# Reading a minibinder interface, round by round

The starting design is a 77-residue minibinder that rests its β-sheet against a putative ATP-dependent zinc protease domain-containing protein from Actinomycetes.

Target: MPTPHSSSPSAVAGWREWVRLPGLGVGPVKAKLDTGARTSALHAFDLEEFERDGAPWVRFSVHPWQRSAEDAVLVESPVHDRRTVRSSTGHAQERIVVLTEIELLGQTVSTEVTLTRRDEMGFRMLVGREALRQGFLVDSGRSYLGGRPPRKVRRKNRGRAEAAVDGPA

Starting binder: EKLNEFKVIVIHNGKTYTFKVDVWIDKEDGETDLYVTVWLYDGKGNYIVIYDVEIFSSDYNLVYDVVDEVVKYVLSQ

Predicted starting complex, target first:
Amino acid sequence: MPTPHSSSPSAVAGWREWVRLPGLGVGPVKAKLDTGARTSALHAFDLEEFERDGAPWVRFSVHPWQRSAEDAVLVESPVHDRRTVRSSTGHAQERIVVLTEIELLGQTVSTEVTLTRRDEMGFRMLVGREALRQGFLVDSGRSYLGGRPPRKVRRKNRGRAEAAVDGPA
Amino acid sequence: EKLNEFKVIVIHNGKTYTFKVDVWIDKEDGETDLYVTVWLYDGKGNYIVIYDVEIFSSDYNLVYDVVDEVVKYVLSQ
């Protein structure tokens, strides 16, 4: 069975976009699109591993808003893989991998997503090149080409002085 | 629309930290809002984003407050 490839023209994304995670039931989250990273990453809260019918599973919360637990979504997912990844600071870390869908620019792709516990760079999610190669080009000089949530909704993602980074990117 | 770009250079304990600050401005729903992105030089030719925030205000002093907090955080590591 041949590996599917996109036959649609590539869509142009900015280096930061609002994305959805429909497979997890998560609405818009702010993401960095990073061609330097192979695998996408999602900040997971309260990460707990467990077994279901003898298979490894993971439970975690996704917080769509920076600095707020509002609209948090509790997710349970099979563990797809465990992978050693190198953070932006060069440290090797083992991360749980889940397989899920990312909706970007109105297009949905299925991809591996690693779960991070402590890393935050002002983005809830990093979209890596394995997802991006499925139909996207990244314009490093543009932002939010897929649009943004309404201002009223985005105020939940409010940043200010107290929102100084909780740890290095 | 990009409003401003500037650098903040701090020497702390004999180490040089170079931050690049991008400030955006946008108008939406009759409100004017500032956006701030702070990058840190990695010493190898690249800037790495370390903070990205929308300020729901046009008060530019809040940009300086954000930058000050980010710098203080980095220097405390």
């Amino acid at each position: 069975m041949p590996t599917p490839h996109s036959s649609s023209p590539s869509a142009v994304a900015g280096w930061r976009e609002w994305v959805r995670l429909p497979g997890l039931g998560v609405g818009p989250v702010k993401a960095k699109l990073d061609t330097g990273a192979r695998t996408s990453a999602l900040h997971a809260f309260d990460l707990e591993e467990f077994e279901r019918d003898g298979a490894p599973w993971v439970r975690f919360s996704v917080h769509p808003w920076q600095r707020s637990a509002e609209d948090a979504v509790l997710v349970e997912s099979p563990v797809h893989d465990r992978r050693t990844v190198r953070s932006s600071t060069g440290h090797a870390q083992e991360r749980i991998v889940v397989l899920t869908e990312i909706e970007l620019l109105g297009q949905t792709v299925s991809t591996e997503v690693t779960l991070t516990r402590r890393d935050e760079m002002g983005f809830r999610m990093l979209v890596g090149r394995e997802a991006l190669r499925q139909g996207f080009l990244v314009d490093s000089g543009r932002s939010y080409l897929g649009g943004r949530p309404p201002r009223k909704v985005r105020r939940k993602n409010r940043g200010r002085a107290e929102a100084a980074v909780d740890g290095p990117a | 629309e990009k409003l401003n770009e500037f650098k903040v250079i701090v020497i702390h304990n004999g180490k040089t930290y170079t931050f690049k600050v991008d400030v955006w401005i946008d108008k939406e729903d009759g409100e004017t809002d500032l956006y701030v992105t702070v990058w840190l030089y990695d010493g190898k030719g690249n800037y790495i984003v370390i903070y990205d925030v929308e300020i729901f205000s046009s008060d530019y002093n809040l940009v300086y407050d954000v930058v000050d907090e980010v710098v203080k955080y980095v220097l405390s590591q």

All structures here are computed, and each outcome is a prediction drawn from a modelled interface, not a measurement.

The binder's Asp26, Glu28, Asp33 and Glu54 form salt bridges within a target cluster of Arg148, Arg151 and Arg154. Binder Asp52 pairs with target Arg16 and Lys30, while binder Trp39 and Val49 lean on target Trp15 and Phe123, respectively.

Each round alters the parent, the best design so far. Substituted residues are always the binder's, and the partners they touch are the target's.

## Round 1

Glu31 packs against Arg151, and Thr37 hydrogen-bonds to Arg16. How would p.Glu31Asp with p.Thr37Trp change the interaction?

Prediction: It would weaken it greatly, so the parent stays. No reliable pose emerges. Tryptophan may crowd Arg16, or the shorter aspartate may fall short of Arg151.

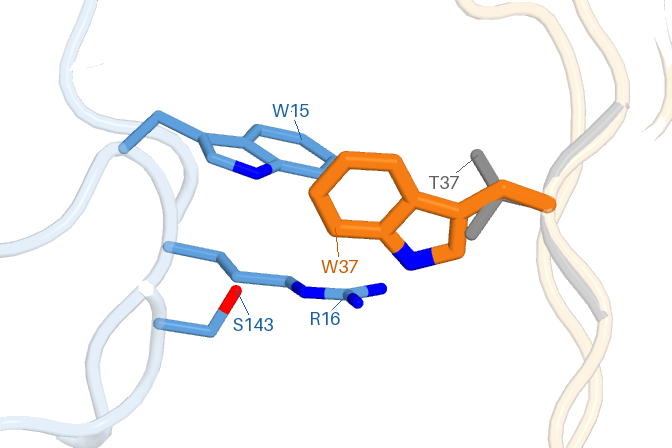
p.Thr37Trp overlaid on the parent's pose, with the old side chain gray, the new one orange and target Trp15, Arg16 and Ser143 blue. Here and below, any dashes link polar atoms that lie close in one sampled model; a bond that most other predictions lack is treated as absent in the text.

## Round 2

Val53 grazes Lys30, and the loop residue Phe56 lies against Arg151, Arg154, Arg155 and Arg158. Do p.Val53Lys and p.Phe56Trp push affinity up or down?

Prediction: Far down, and both are dropped. The binder cannot be placed confidently. Lysine adds positive charge near a basic surface, and tryptophan may overfill the space among the arginines.

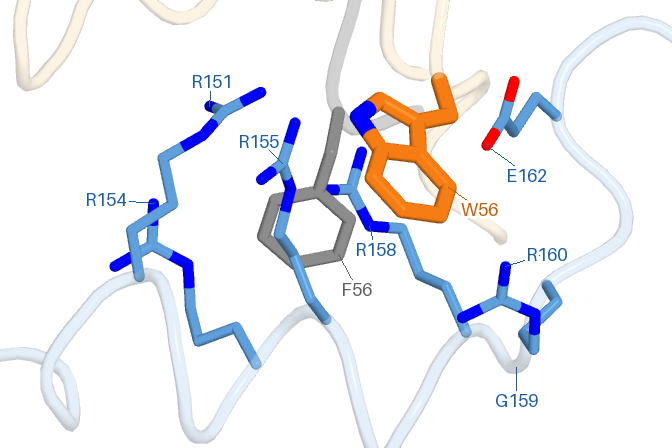
p.Phe56Trp among target Arg151, Arg154, Arg155 and Arg158.

## Round 3

Asp26 forms a salt bridge with Arg148, and Ile50 brushes Met121. Were the binder to carry p.Asp26Ile and p.Ile50Val, how would it fare?

Prediction: Likely better than the parent, which it replaces. Ile26 and Val50 only skim those same partners, but the pose shifts. Binder Tyr35 gives up its hydrogen bond to Arg148, bonds to Tyr144, and packs against Tyr144 and Arg16. This seating may outweigh the lost salt bridge.

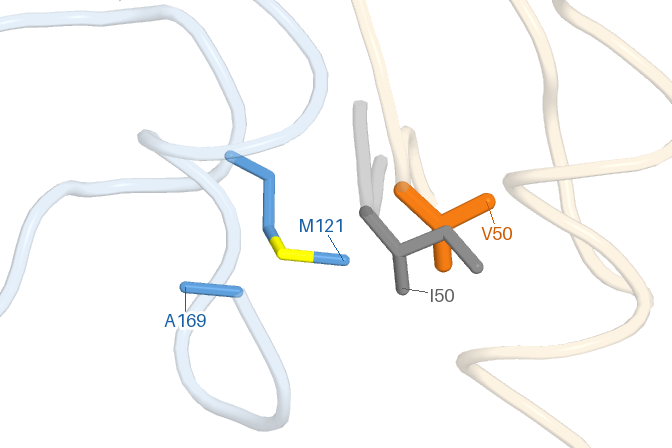
p.Ile50Val near target Met121 and Ala169.

## Round 4

Ile11, on the first strand, has no lasting target contact, and Tyr73, on the helix, barely reaches Met121. Does a variant with p.Ile11Val and p.Tyr73Arg gain or lose affinity?

Prediction: It gains, and becomes the parent. Val11 stays clear of the target, Arg73 grazes Asp119 and Met121, and binder Glu28 loses its bridge to Arg148. Attraction to Asp119 may help, though such faint contacts explain little.

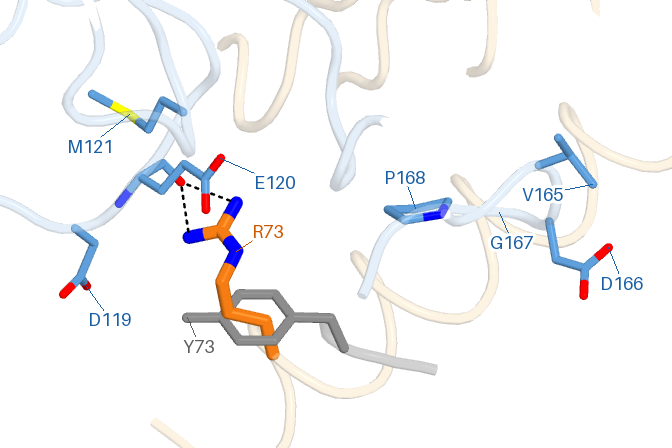
p.Tyr73Arg near target Asp119, Glu120 and Met121.

## Round 5

Glu31 rests on Arg151. Asp52 bridges Arg16 and Lys30, makes backbone hydrogen bonds with Lys30 and Met121, and packs on Phe123. What is the verdict on p.Glu31Asp with p.Asp52Tyr?

Prediction: Very unfavourable, leaving the parent in place. No dependable pose is found. Tyrosine removes a well-paired charge and adds bulk, although Asp31 could share the blame.

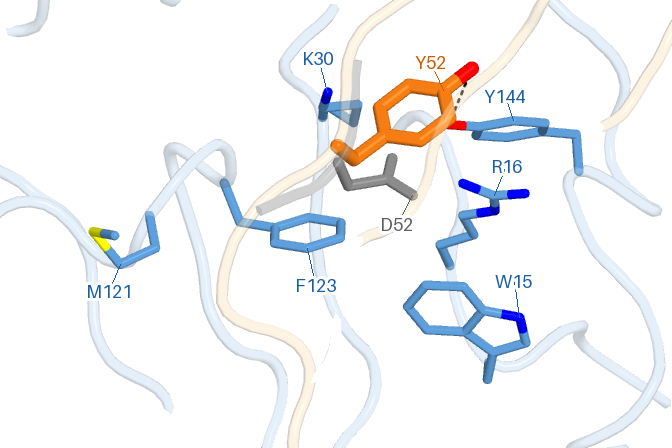
p.Asp52Tyr beside target Arg16, Lys30, Met121 and Phe123.

## Round 6

Glu28 packs on Arg151 and pairs with Arg154, while Glu69 has no steady partner. How would p.Glu28Lys with p.Glu69Asp affect binding?

Prediction: It would weaken it sharply, so neither is kept. Lys28 only brushes Arg148, and Asp69 remains unpaired. The pose shifts, and binder Tyr51 leaves Met121 and Gly122. Reversing a charge beside the arginine cluster is the likelier cause.

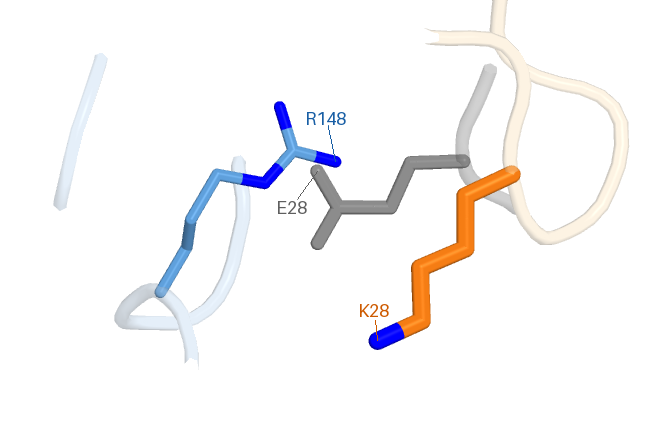
p.Glu28Lys near target Arg148, with the parent overlaid on the new pose.

## Round 7

Tyr35 packs on Arg16 and Tyr144 and hydrogen-bonds to Lys30 and Tyr144. Val49 touches Trp15, Lys32 and Phe123. Which way do p.Tyr35Gln and p.Val49Leu move affinity?

Prediction: Steeply down, and the parent stands. Gln35 keeps only the Tyr144 bond, and Leu49 loses Trp15. Glutamine probably cannot replace the ring's broad packing surface, and leucine's shape may fit less well.

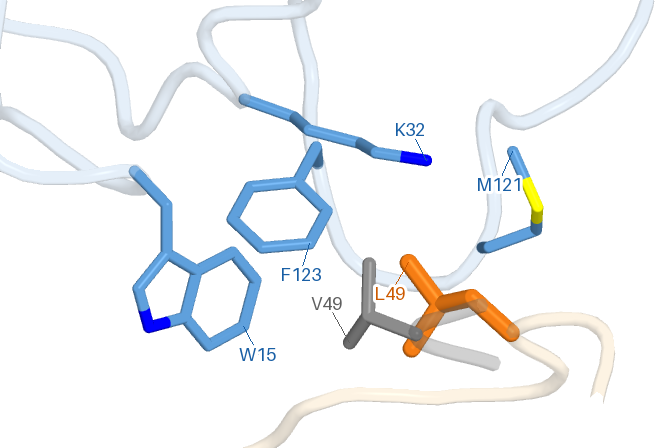
p.Val49Leu beside target Trp15, Lys32 and Phe123.

## Round 8

Glu28 engages Arg151 and Arg154, and Trp39 packs against Trp15. How would a binder with p.Glu28Tyr and p.Trp39Glu compare?

Prediction: Likely far worse than the parent, which remains. In a shifted pose, Tyr28 rests on Gly147 and Glu39 finds no stable partner. Losing a salt bridge and aromatic packing together plausibly explains the drop.

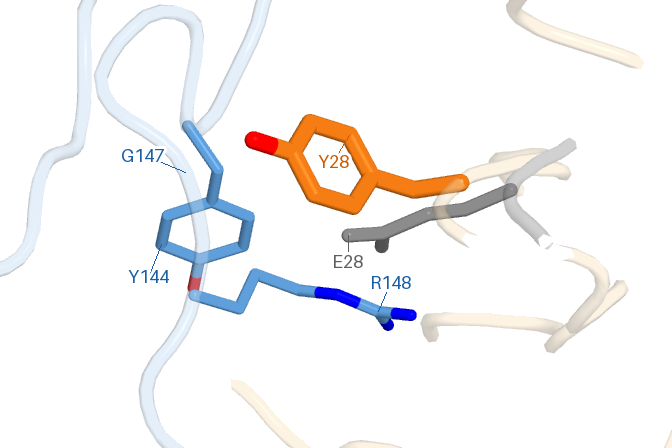
p.Glu28Tyr near target Tyr144, Gly147 and Arg148, with the parent overlaid on the new pose.

## Round 9

Neither Val66 nor Val70, both on the helix, touches the target consistently. Is affinity gained or lost with p.Val66Asn and p.Val70Ala?

Prediction: Gained, making this the new parent. Asn66 packs against Arg160 and hydrogen-bonds to its backbone, while Ala70 grazes Met121. Binder Arg73 now bridges to Asp119, and binder Glu28 regains Arg148. The amide and the smaller alanine may together let the helix settle against the target's loops.

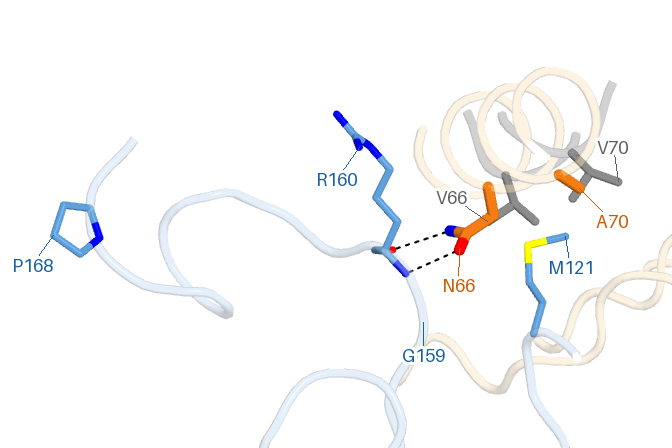
p.Val66Asn and p.Val70Ala near target Met121, Gly159 and Arg160.

## Round 10

Tyr51 packs on Met121, and Glu69 now pairs with Arg67. What is the verdict on p.Tyr51His with p.Glu69Arg?

Prediction: Strongly unfavourable, so both are discarded. Neither new side chain holds a contact, and the shifted pose costs binder Asp52 its backbone bond to Met121. Arg69 may be repelled by Arg67, and histidine offers methionine less nonpolar surface.

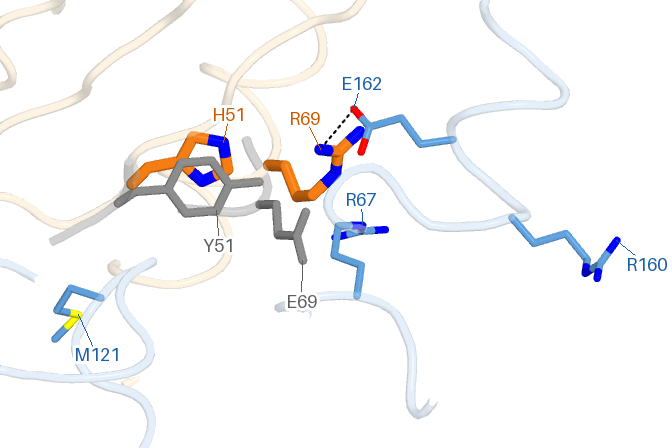
p.Tyr51His and p.Glu69Arg near target Arg67, Met121 and Arg160.

## Round 11

Asp52 bridges Arg16 and Lys30, and Val53 now packs on Gly159. What would p.Asp52Asn with p.Val53Thr do to the interaction?

Prediction: It would weaken it greatly, and the parent is retained. The pose becomes uncertain. Both substitutions roughly preserve size, which points to lost charge at 52 or added polarity at 53.

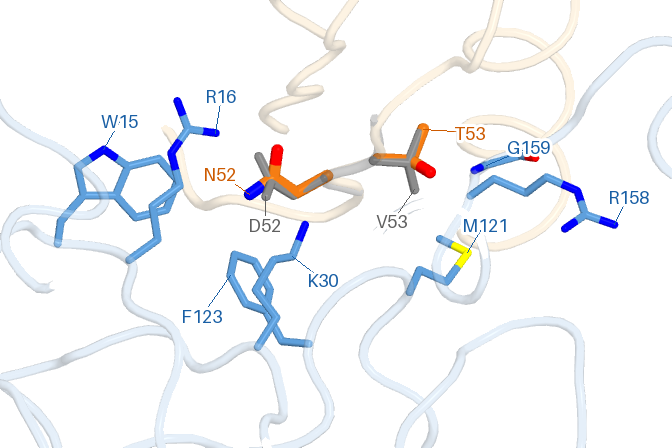
p.Asp52Asn and p.Val53Thr overlaid on the parent's pose near target Arg16, Lys30 and Gly159.

## Round 12

Glu28 pairs with Arg148 and Arg154, and Asp52 with Arg16 and Lys30. Do p.Glu28Lys and p.Asp52Tyr raise or lower affinity?

Prediction: They lower it sharply, and are not carried forward. No trustworthy pose results, probably because acids are removed from both basic patches at once.

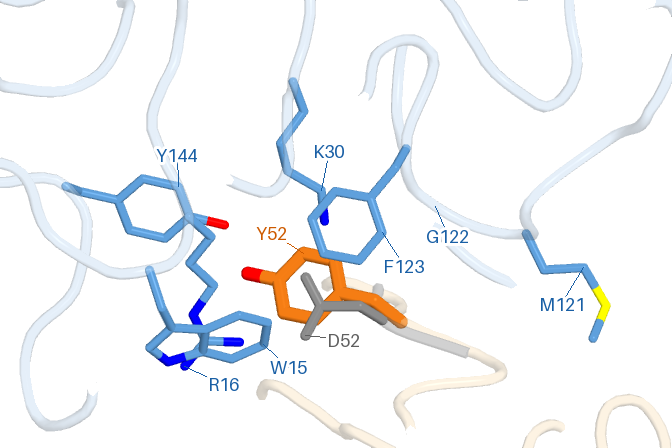
p.Asp52Tyr overlaid on the parent's pose near target Arg16, Lys30 and Phe123.

## Round 13

On the helix, Leu62 packs on Ala161 and Glu162, and Asn66 bonds to the Arg160 backbone. How would the binder fare with p.Leu62His and p.Asn66Leu?

Prediction: Likely much worse, so the parent holds. His62 packs on Arg160 instead, Leu66 scarcely touches it, and binder Glu54 loses a backbone bond to Gly159. Leucine's side chain cannot hydrogen-bond, which may loosen the hold on this loop.

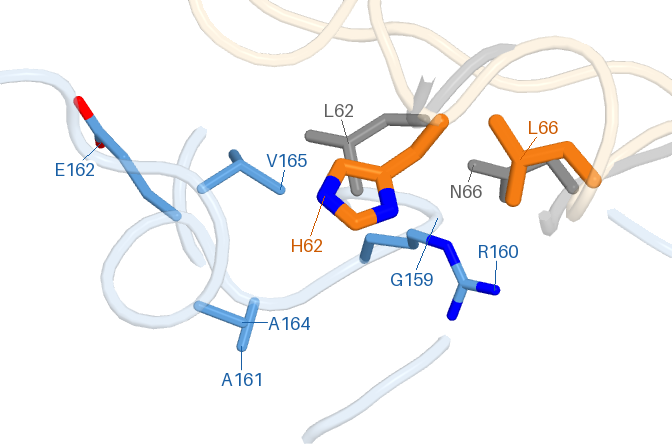
p.Leu62His and p.Asn66Leu beside target Arg160, Ala161 and Glu162.

## Round 14

Glu31 and Asp33 both form salt bridges with Arg151. Does the variant with p.Glu31Gln and p.Asp33Gln gain or lose affinity?

Prediction: It loses a great deal and is set aside. The binder adopts a different pose, with Gln31 brushing Arg158 and Gln33 brushing Arg16. The paired charges apparently help orient the sheet.

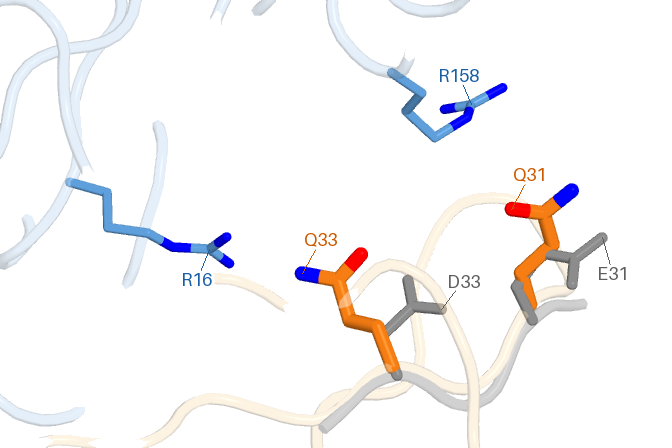
p.Glu31Gln and p.Asp33Gln near target Arg16 and Arg158, with the parent overlaid on the new pose.

## Round 15

Val50 lightly touches Glu120 and Met121, and Leu62 packs on Ala161 and Glu162. What is the verdict on p.Val50Trp with p.Leu62Ala?

Prediction: Very unfavourable, and the parent is unchanged. No confident placement appears. Tryptophan may be too large near Met121, while alanine gives up most of leucine's packing surface.

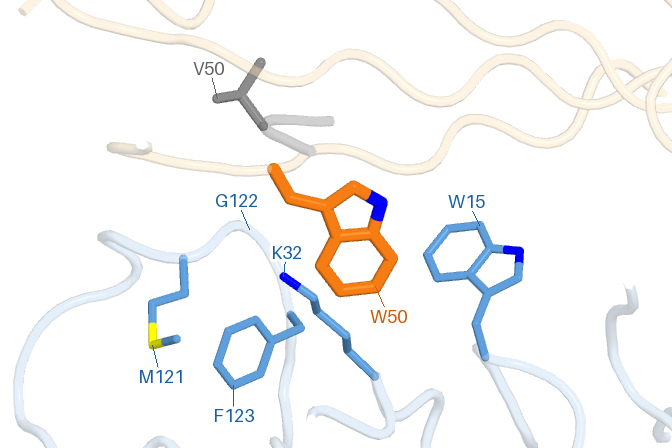
p.Val50Trp near target Trp15, Met121 and Phe123.

## Round 16

Val49 sits against Trp15 and Phe123, and Asn66 holds Arg160. How would p.Val49Lys with p.Asn66Ile change the interaction?

Prediction: It would weaken it severely, so the parent stays. Again the pose is unreliable. Lysine brings charge to an aromatic patch, and isoleucine cannot supply the amide's hydrogen bond.

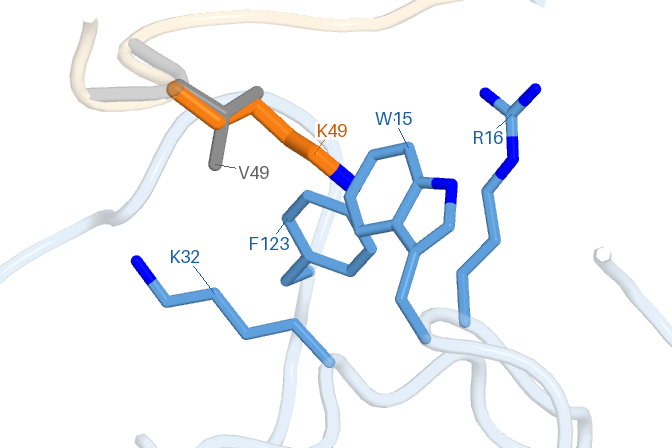
p.Val49Lys overlaid on the parent's pose near target Trp15, Lys32 and Phe123.

## The best design

The round 9 design is the best overall, with a confidently modelled interface and predicted binding far better than the start. It carries p.Ile11Val, p.Asp26Ile, p.Ile50Val, p.Val66Asn, p.Val70Ala and p.Tyr73Arg.

Final binder: EKLNEFKVIVVHNGKTYTFKVDVWIIKEDGETDLYVTVWLYDGKGNYIVVYDVEIFSSDYNLVYDNVDEAVKRVLSQ

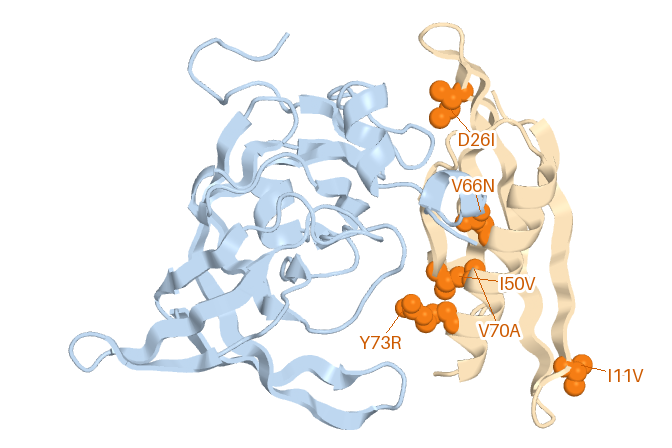
The final complex, with the target pale blue, the binder pale orange and the changed side chains as orange spheres.

## What this target wants

Substitutions come in pairs throughout, so single-position preferences are inferences. The predictions favor acids at binder positions 28, 31, 33 and 54, facing target Arg148, Arg151 and Arg154, and aspartate at 52 for target Arg16 and Lys30. Position 26 can do without its acid.

For packing, they favor keeping binder Tyr35, Trp39, Tyr51 and Phe56, with compact side chains at 37, 49, 50 and 53. On the binder's helix, they favor Leu62, Asn66 for the target's Arg160 backbone, Glu69 for target Arg67, a small residue at 70, and Arg73 for target Asp119.

Designs are predicted to fare worse when they neutralize or reverse the paired acids, put lysine at 49 or 53, or place tryptophan at 37, 50 or 56.